The target is the bacterial toxin YoeB, with the sequence MKLPRNVFENPKIIDFLEKRNLLKQYKKSKKKLLSSEVGGLDFKEREPKKSGIYSFRINKQFRVFGFFDEQNDFIISEINNHQN

The starting nanobody, numbered sequentially along its chain, is QVQLVESGGGSVQAGGSLRLSCVASGDTSSIKAMGWFRQAPGKEREGVAALLVGYDKTYYADSVKGRFTVSLDNAKNTVYLQMNSLKPEDTALYYCAAANTYDWSKRGTSDADYWGQGTQVTVSA

Computed backbone of the complex, before any changes:
């Protein structure tokens, strides 16, 4: 399993999380990912095969999406409501 | 559309420094990544340095790591390339480039959406 060296977000992602009171849950999931404790995160590459797009859960409703760069850092580009 | 205008090129002796600037104008809110390329005579254009707008994330070619620094002044829509410890091998036409996608490094920088006309850097022995 490919695991990131670091995780990077842009301000729009942080704003989204803050407005919905999700920042604490996100930080918890991020800490788990960076410490290789991926249980409950459902960290996986999204379809189609070899898309290069990965996601992980922050709670039952929300996932973050991103890709690995050439330095093995995970660049978060999107967050959405998976269960809608 | 976006226009990119480079400045700061010139001639310097080996071991010297130069700072390139690139001012972006037009619909700059769509820009997600900015960077610098260079092309020496008879060689293919190569990526030098890049950054993702809004992230604290930068990329460098191995040949320039530790010597060059890319930075962004978001208020001025200006990306900089600080070039230290210059070598004759750094002689090239330097291009500013920008993209509308964060997936800059994965897709290769040759597919940038906007290009400057270039500024010449010449490093003499």
């Amino acid at each position: 399993m490919k695991l990131p060296r670091n995780v990077f977000e842009n301000p729009k992602i942080i704003d989204f999380l803050e407005k919905r009171n999700l920042l604490k849950q996100y930080k918890k999931s991020k800490k788990k990912l960076l410490s290789s404790e991926v249980g409950g995160l459902d960290f996986k590459e999204r379809e189609p095969k070899k898309s290069g797009i990965y996601s992980f859960r922050i709670n039952k409703q929300f996932r973050v999406f991103g890709f690995f760069d050439e330095q093995n850092d995970f660049i978060i580009s999107e967050i959405n409501n998976h269960q809608n | 559309q976006v226009q990119l205008v480079e400045s700061g090129g010139g001639s310097v002796q080996a071991g010297g420094s130069l700072r390139l600037s690139c001012v972006a104008s037009g619909d700059t809110s769509s820009i997600k990544a900015m960077g610098w390329f260079r092309q020496a005579p008879g060689k293919e254009r190569e990526g030098v340095a890049a950054l993702l707008v809004g992230y604290d994330k930068t990329y460098y070619a191995d040949s320039v790591k530790g010597r060059f620094t890319v930075s962004l002044d978001n208020a001025k829509n200006t990306v900089y390339l600080q070039m230290n410890s210059l070598k004759p091998e750094d002689t090239a036409l330097y291009y500013c480039a920008a993209a509308n996608t964060y997936d800059w490094s994965k897709r290769g920088t040759s597919d940038a959406d906007y290009w400057g006309q270039g500024t010449q850097v010449t490093v003499s022995a």

All structures and binding effects here are computed estimates that await experimental confirmation.

In the first round, the D56Y/Y102K/S105G variant is predicted to bind the target more weakly than the template, which is the starting design. In the template, D56 of CDR2 grazes target F8, while in CDR3, Y102 packs against target F67 and S105 against target E70. The variant has no reliable pose. Trading an aromatic ring for a charged lysine beside phenylalanine is one plausible cost, and the template stays unchanged.

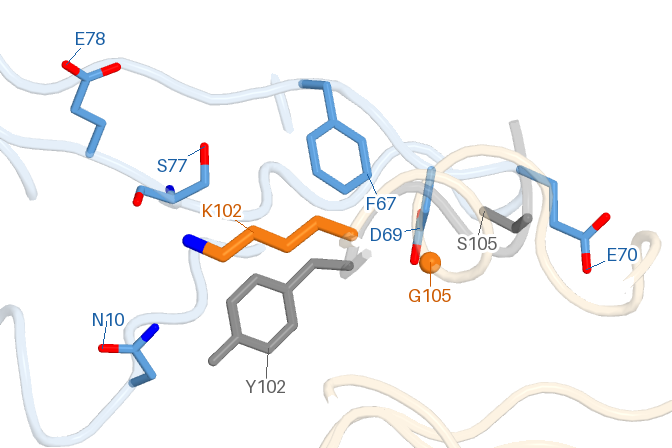
Y102K and S105G near target F67 and E70, with the variant laid onto the earlier pose, old side chains gray, new ones orange and target residues blue. The close-ups each come from a single predicted structure, whose polar contacts are dashed; the description keeps to bonds found in a majority of the models.

K57L/S105R likely makes the nanobody a looser binder than the template. Binder K57, in CDR2, forms salt bridges with target D69 and D73, hydrogen-bonds to Q71 and packs against F8, D73 and I75, although it lies near the like-charged R5. The variant cannot be placed with confidence. Leucine has neither a charge nor a side-chain hydrogen-bond donor, which may matter more than the change beside target E70. Neither substitution is kept.

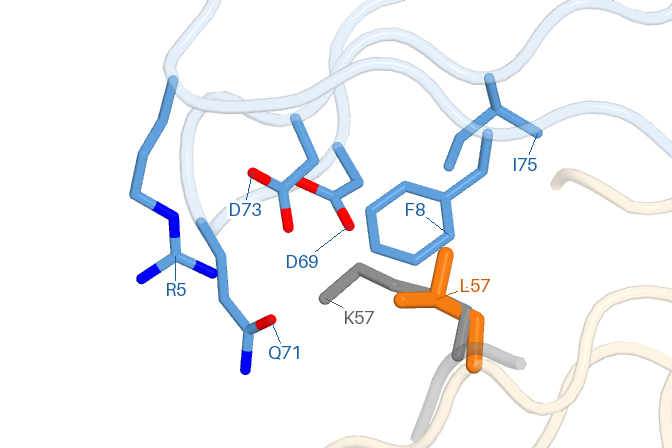
K57L laid onto the earlier pose, among target R5, F8, D69, Q71, D73 and I75.

When introduced into the template, Y55M/Y102V has little effect on predicted binding. Binder Y55, in CDR2, lies against target F8, E9, N10 and I75 and hydrogen-bonds to N10 and the backbone of I76. Methionine and valine may preserve some hydrophobic packing at their respective sites, but without a dependable pose, the tolerance for losing both tyrosines remains unexplained. The template is retained.

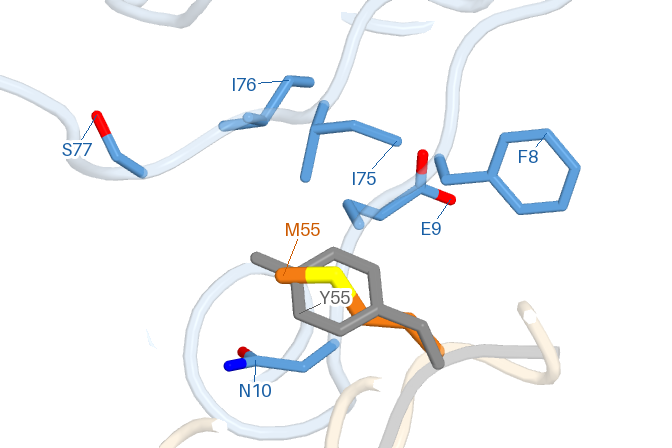
Y55M beside target F8, E9, N10, I75 and I76.

Should the binder carry Y55G/D56T, its affinity is expected to fall. No trustworthy pose emerges. Glycine, unlike methionine, leaves no side chain to cover target F8 and I75, and it may also loosen the loop. That seems a larger change than replacing binder D56, which only brushes F8, though the pair is not tested separately. Both are discarded.

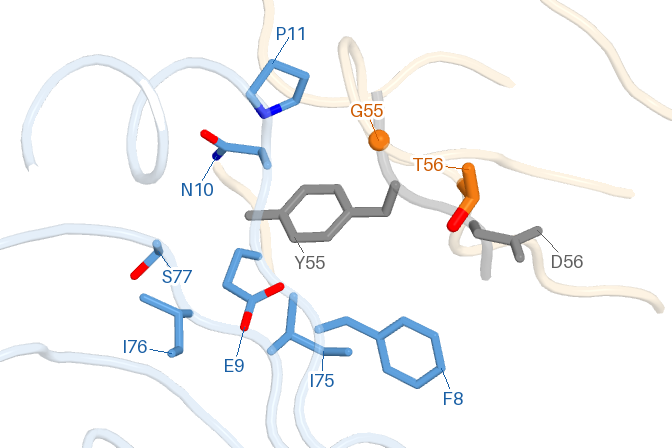
Y55G and D56T near target F8, E9, N10 and I75.

For the next round, the prediction is that D103R/G108D makes the nanobody bind better. Both positions lie in CDR3. Binder D103 packs against target F67; arginine keeps that contact and reaches far enough to hydrogen-bond to the backbone of target S51. Position 108 makes no lasting contact as either residue, but binder K106 gains a salt bridge with target E70. Either substitution could contribute, and both enter the template.

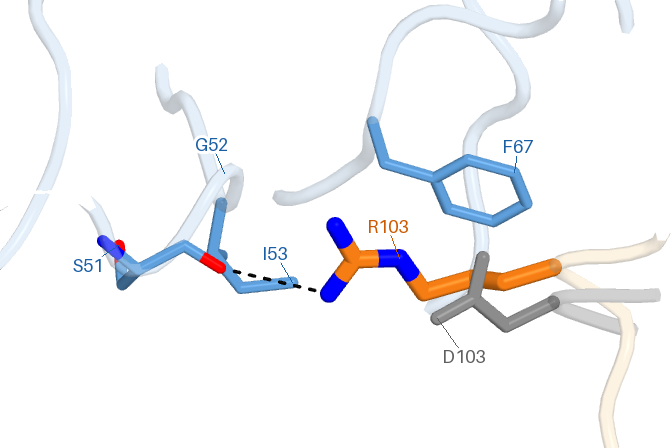
D103R beside target S51, G52, I53 and F67.

In the K106T/R107S variant, the modelled association is about as strong as in the new template. There, the CDR3 residues K106 and R107 each form a salt bridge with target E70. T106 instead hydrogen-bonds to E70 through both its side chain and its backbone, while S107 makes no steady contact and binder K57 stops packing on target I75. The hydrogen bonds may offset the lost charge pairing. The template stays as it is.

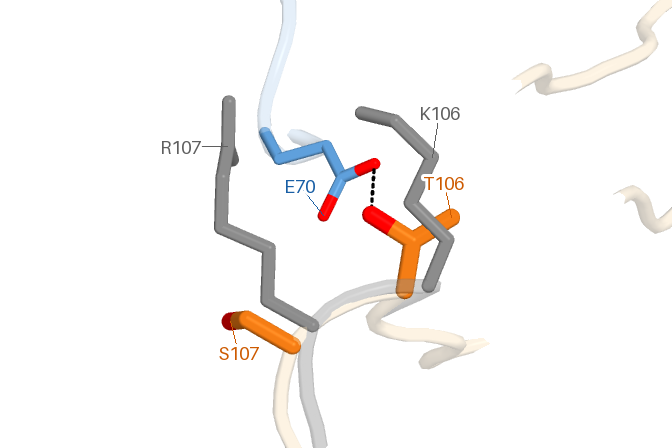
K106T and R107S beside target E70.

L52D/G54I/S105N likely makes a far looser binder than the template. In CDR2, L52 packs against target I75 and G54 skims N10 and P11; in CDR3, S105 now hydrogen-bonds to target E70. The variant yields no reliable pose. Aspartate would put a charge against a hydrocarbon side chain, and isoleucine could crowd the space that glycine occupies, but no single cause is isolated. All three are rejected.

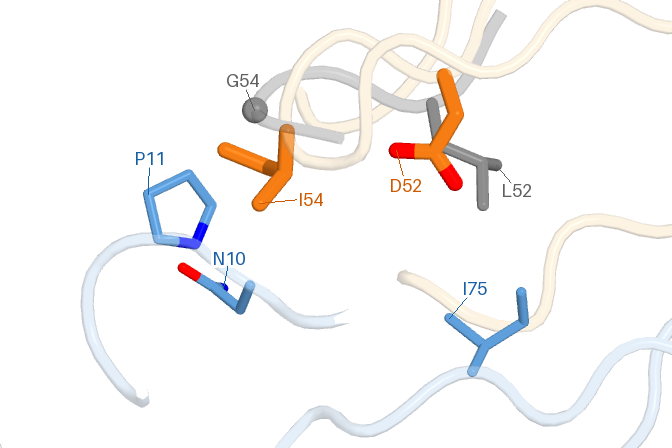
G54I and L52D near target N10, P11 and I75.

Introducing Y102L/A112I improves predicted binding. Where binder Y102 packs only against target F67, leucine also contacts I75 and S77, suggesting that a branched aliphatic side chain fits this largely nonpolar surface. Position 112, in CDR3, has no steady contact before or after. The gain comes despite the loss of hydrogen bonds from binder Y55 to target N10 and from binder R103 to target S51, and of binder Y59's packing on target E70. Both substitutions are carried forward.

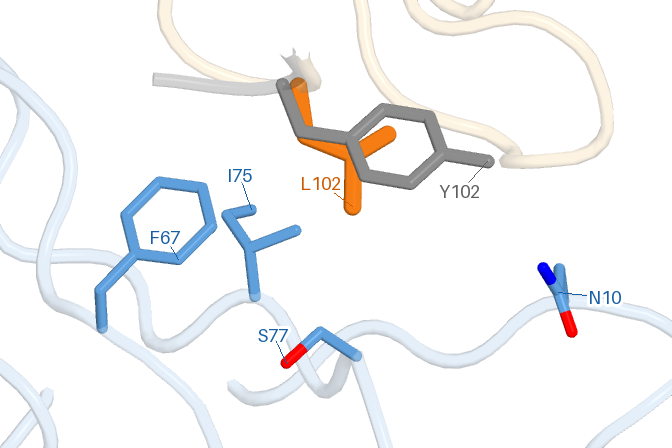
Y102L beside target F67, I75 and S77.

If the binder carries Y55H/Y59F/R103Y, its affinity is predicted to drop sharply. In the template, Y59 of CDR2 packs against target D69 and Q71 and hydrogen-bonds to D69, a bond for which phenylalanine lacks the hydroxyl. Histidine at 55 is shorter than tyrosine and may miss the backbone of target I76, while tyrosine at 103 changes both shape and charge beside target F67. With no dependable pose, these remain inferences, and the template is unchanged.

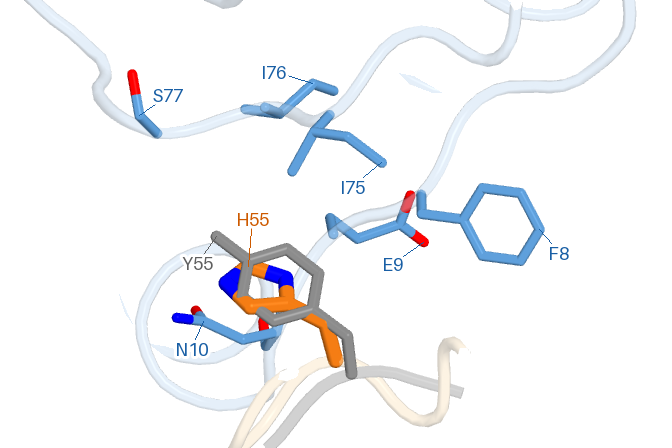
Y55H laid onto the earlier pose, near target F8, E9, N10, I75 and I76.

By computation, D56G/S105R/K106T makes the nanobody bind the target better. Binder K106 only grazes target E70 in this template, whereas T106 hydrogen-bonds to it. Position 105 goes the other way, from a serine hydrogen-bonded to E70 to an arginine that merely brushes it. Position 56 still just touches target F8, though glycine removes a negative charge and may ease the loop's geometry. S105R and K106T appeared earlier without a gain, so their value may depend on context. All three join the template.

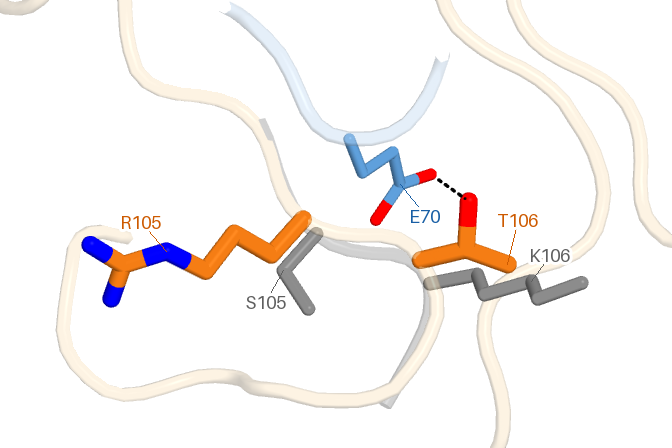
K106T and S105R beside target E70.

In the G56Y/T106A variant, the interaction is predicted to be weaker than in the template. Alanine at 106 hydrogen-bonds to target E70 through its backbone but has no hydroxyl to offer. Tyrosine at 56, for all its bulk, touches target F8 as lightly as glycine does. Binder R105 gains packing against E70, which apparently does not compensate. Neither substitution is adopted.

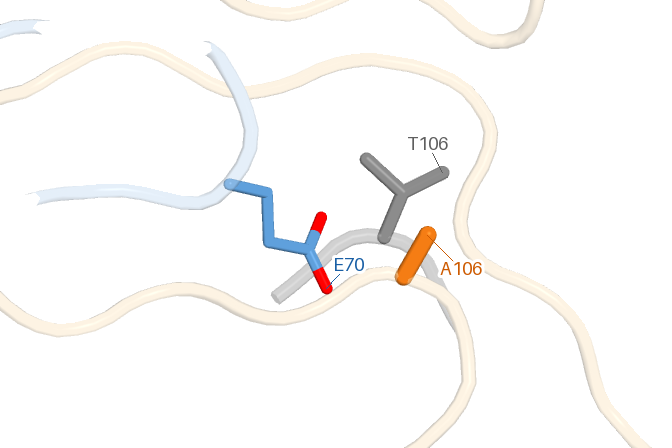
T106A beside target E70.

K57R/L102S likely leaves the binder much looser than the template. Arginine at 57 retains the salt bridges with target D69 and D73, the hydrogen bond to Q71 and the contact with F8, but no longer packs on D73. Serine at 102 keeps target F67 while losing I75 and S77, and binder Y59 stops packing on target Q71. Since the charge pairing survives, poorer packing is a reasonable explanation. The template stands.

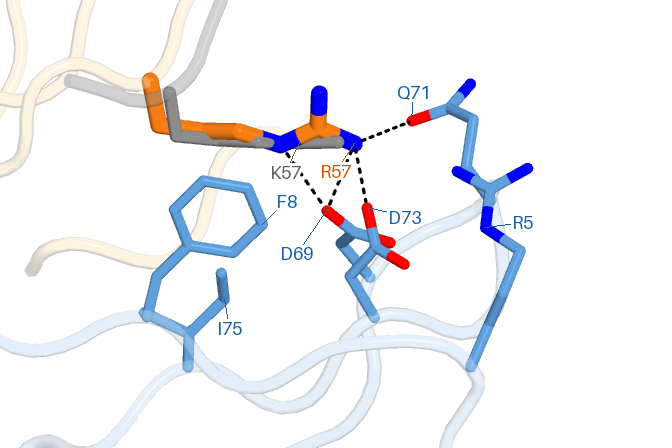
K57R among target R5, F8, D69, Q71, D73 and I75.

When added to the template, T28I/R107G/D111L improves modelled binding. Position 28 lies in CDR1 and the others in CDR3, and none holds a steady target contact before or after. Elsewhere, binder Y59 regains its packing on target E70, while binder L102 loses target I75 and S77. These contacts do not explain the gain, which may arise indirectly through loop shape. All three substitutions are carried forward.

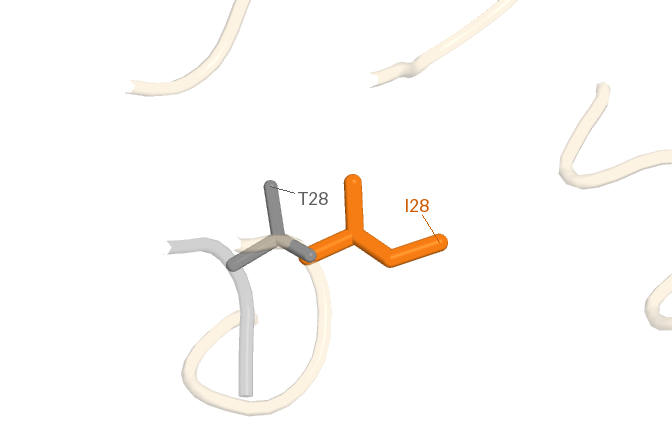
T28I, with no target residue close enough to be drawn.

Should the binder carry G54D/Y55F/T106S, its computed affinity will fall. Phenylalanine at 55 preserves the packing on target F8, E9, N10 and I75 but, lacking the hydroxyl, loses the hydrogen bond to the backbone of I76. Aspartate at 54 grazes target E9, N10 and P11 as glycine does, but brings a negative charge near E9. Serine at 106 retains threonine's hydrogen bonds to target E70, and binder L102 recovers target I75 and S77. The CDR2 changes are thus the likelier cost, and the template is kept.

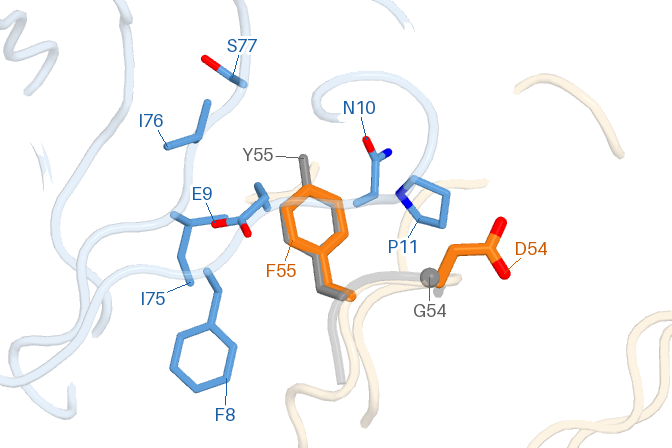
Y55F and G54D near target F8, E9, N10, P11, I75 and I76.

The prediction for G54A/K57Y is that it makes the nanobody bind far worse. The variant has no reliable pose. Tyrosine cannot reproduce the salt bridges from binder K57 to target D69 and D73, and even alanine's methyl group may disturb the loop at position 54. Both substitutions are set aside.

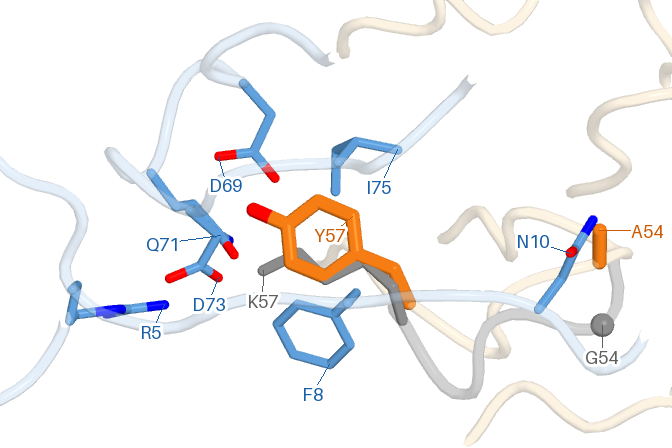
K57Y and G54A laid onto the earlier pose, near target F8, N10, D69, Q71 and D73.

In the G56D/R105N/G107P variant, binding is expected to be weaker than in the template. Position 56 still only skims target F8, and position 105 target E70. Proline at 107 comes into faint contact with E70, while binder Y59 loses its packing on that residue. The direct changes are small, so the cost may lie in replacing flexible glycines or in shifting the binder's charge toward negative against an acidic surface. None is kept.

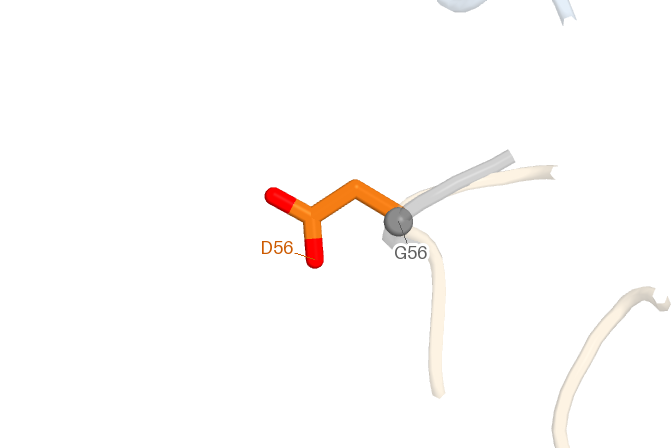
G56D, with no target residue near enough to be shown.

G54S/K57Y likely produces a far looser binder than the template. Again the variant cannot be placed confidently, and the binder loses the positive charge that pairs with target D69 and D73. Serine in place of alanine at 54 offers no rescue, which is consistent with K57Y being the shared problem, although both variants also give up G54. The template is unchanged.

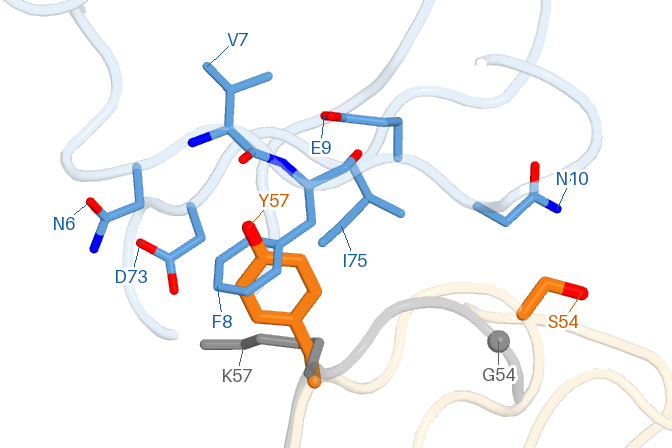
K57Y and G54S laid onto the earlier pose, near target F8, E9, N10, D73 and I75.

When introduced into the template, G54D/Y55R/K57R severely impairs predicted binding. No dependable pose results. Arginine at 55 replaces the ring that covers target F8 and I75 with a flexible, charged chain, while G54D and K57R each repeat a substitution from an earlier unfavorable combination. Preserving a positive charge at 57 appears insufficient when its neighbors change too, and the variant is rejected.

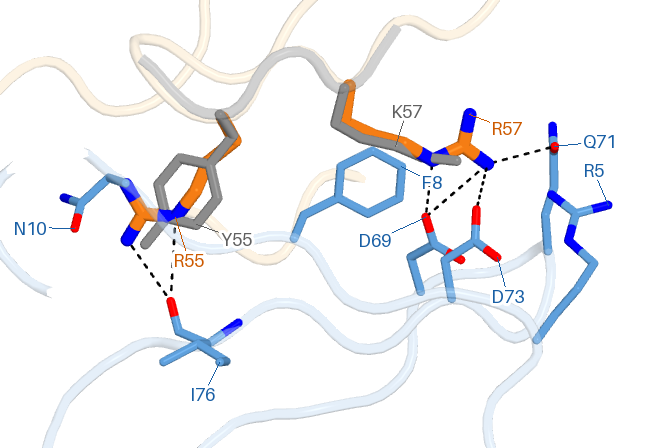
K57R and Y55R laid onto the earlier pose, near target R5, F8, N10, D69, D73 and I76.

The best design overall is the template established in round 13, carrying T28I/D56G/Y102L/D103R/S105R/K106T/R107G/G108D/D111L/A112I. It is predicted to bind far better than the starting nanobody, with moderate confidence in the modelled interface.

Its sequence is QVQLVESGGGSVQAGGSLRLSCVASGDISSIKAMGWFRQAPGKEREGVAALLVGYGKTYYADSVKGRFTVSLDNAKNTVYLQMNSLKPEDTALYYCAAANTLRWRTGDTSLIDYWGQGTQVTVSA

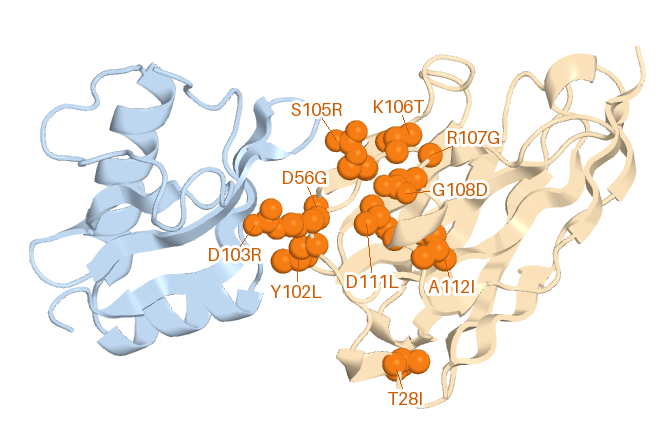
The whole final complex, with the target pale blue, the binder pale orange and side chains that differ from the start shown as orange spheres.

Against YoeB, the predictions favor keeping the CDR2 residues that carry much of the interface. Binder L52 supplies a hydrophobic contact with target I75. Y55 provides a ring for target F8, E9, N10 and I75 and a hydroxyl for the backbone of I76, although methionine is tolerated in one combination. K57 supplies a positive charge for target D69 and D73, and Y59 adds packing and a hydrogen bond to D69. In CDR3, the predictions favor leucine at 102 and arginine at 103 against target F67, and a small hydroxyl-bearing residue such as threonine at 106 for target E70. Glycine appears to suit binder positions 54, 56 and 107, which scarcely touch the target.

The predictions argue against replacing K57, even with arginine, adding a side chain at 54, placing a charge at 52 or 55, or putting a charged or small polar residue at 102. Because every substitution is tested in combination, these preferences are inferences rather than measured effects of single residues.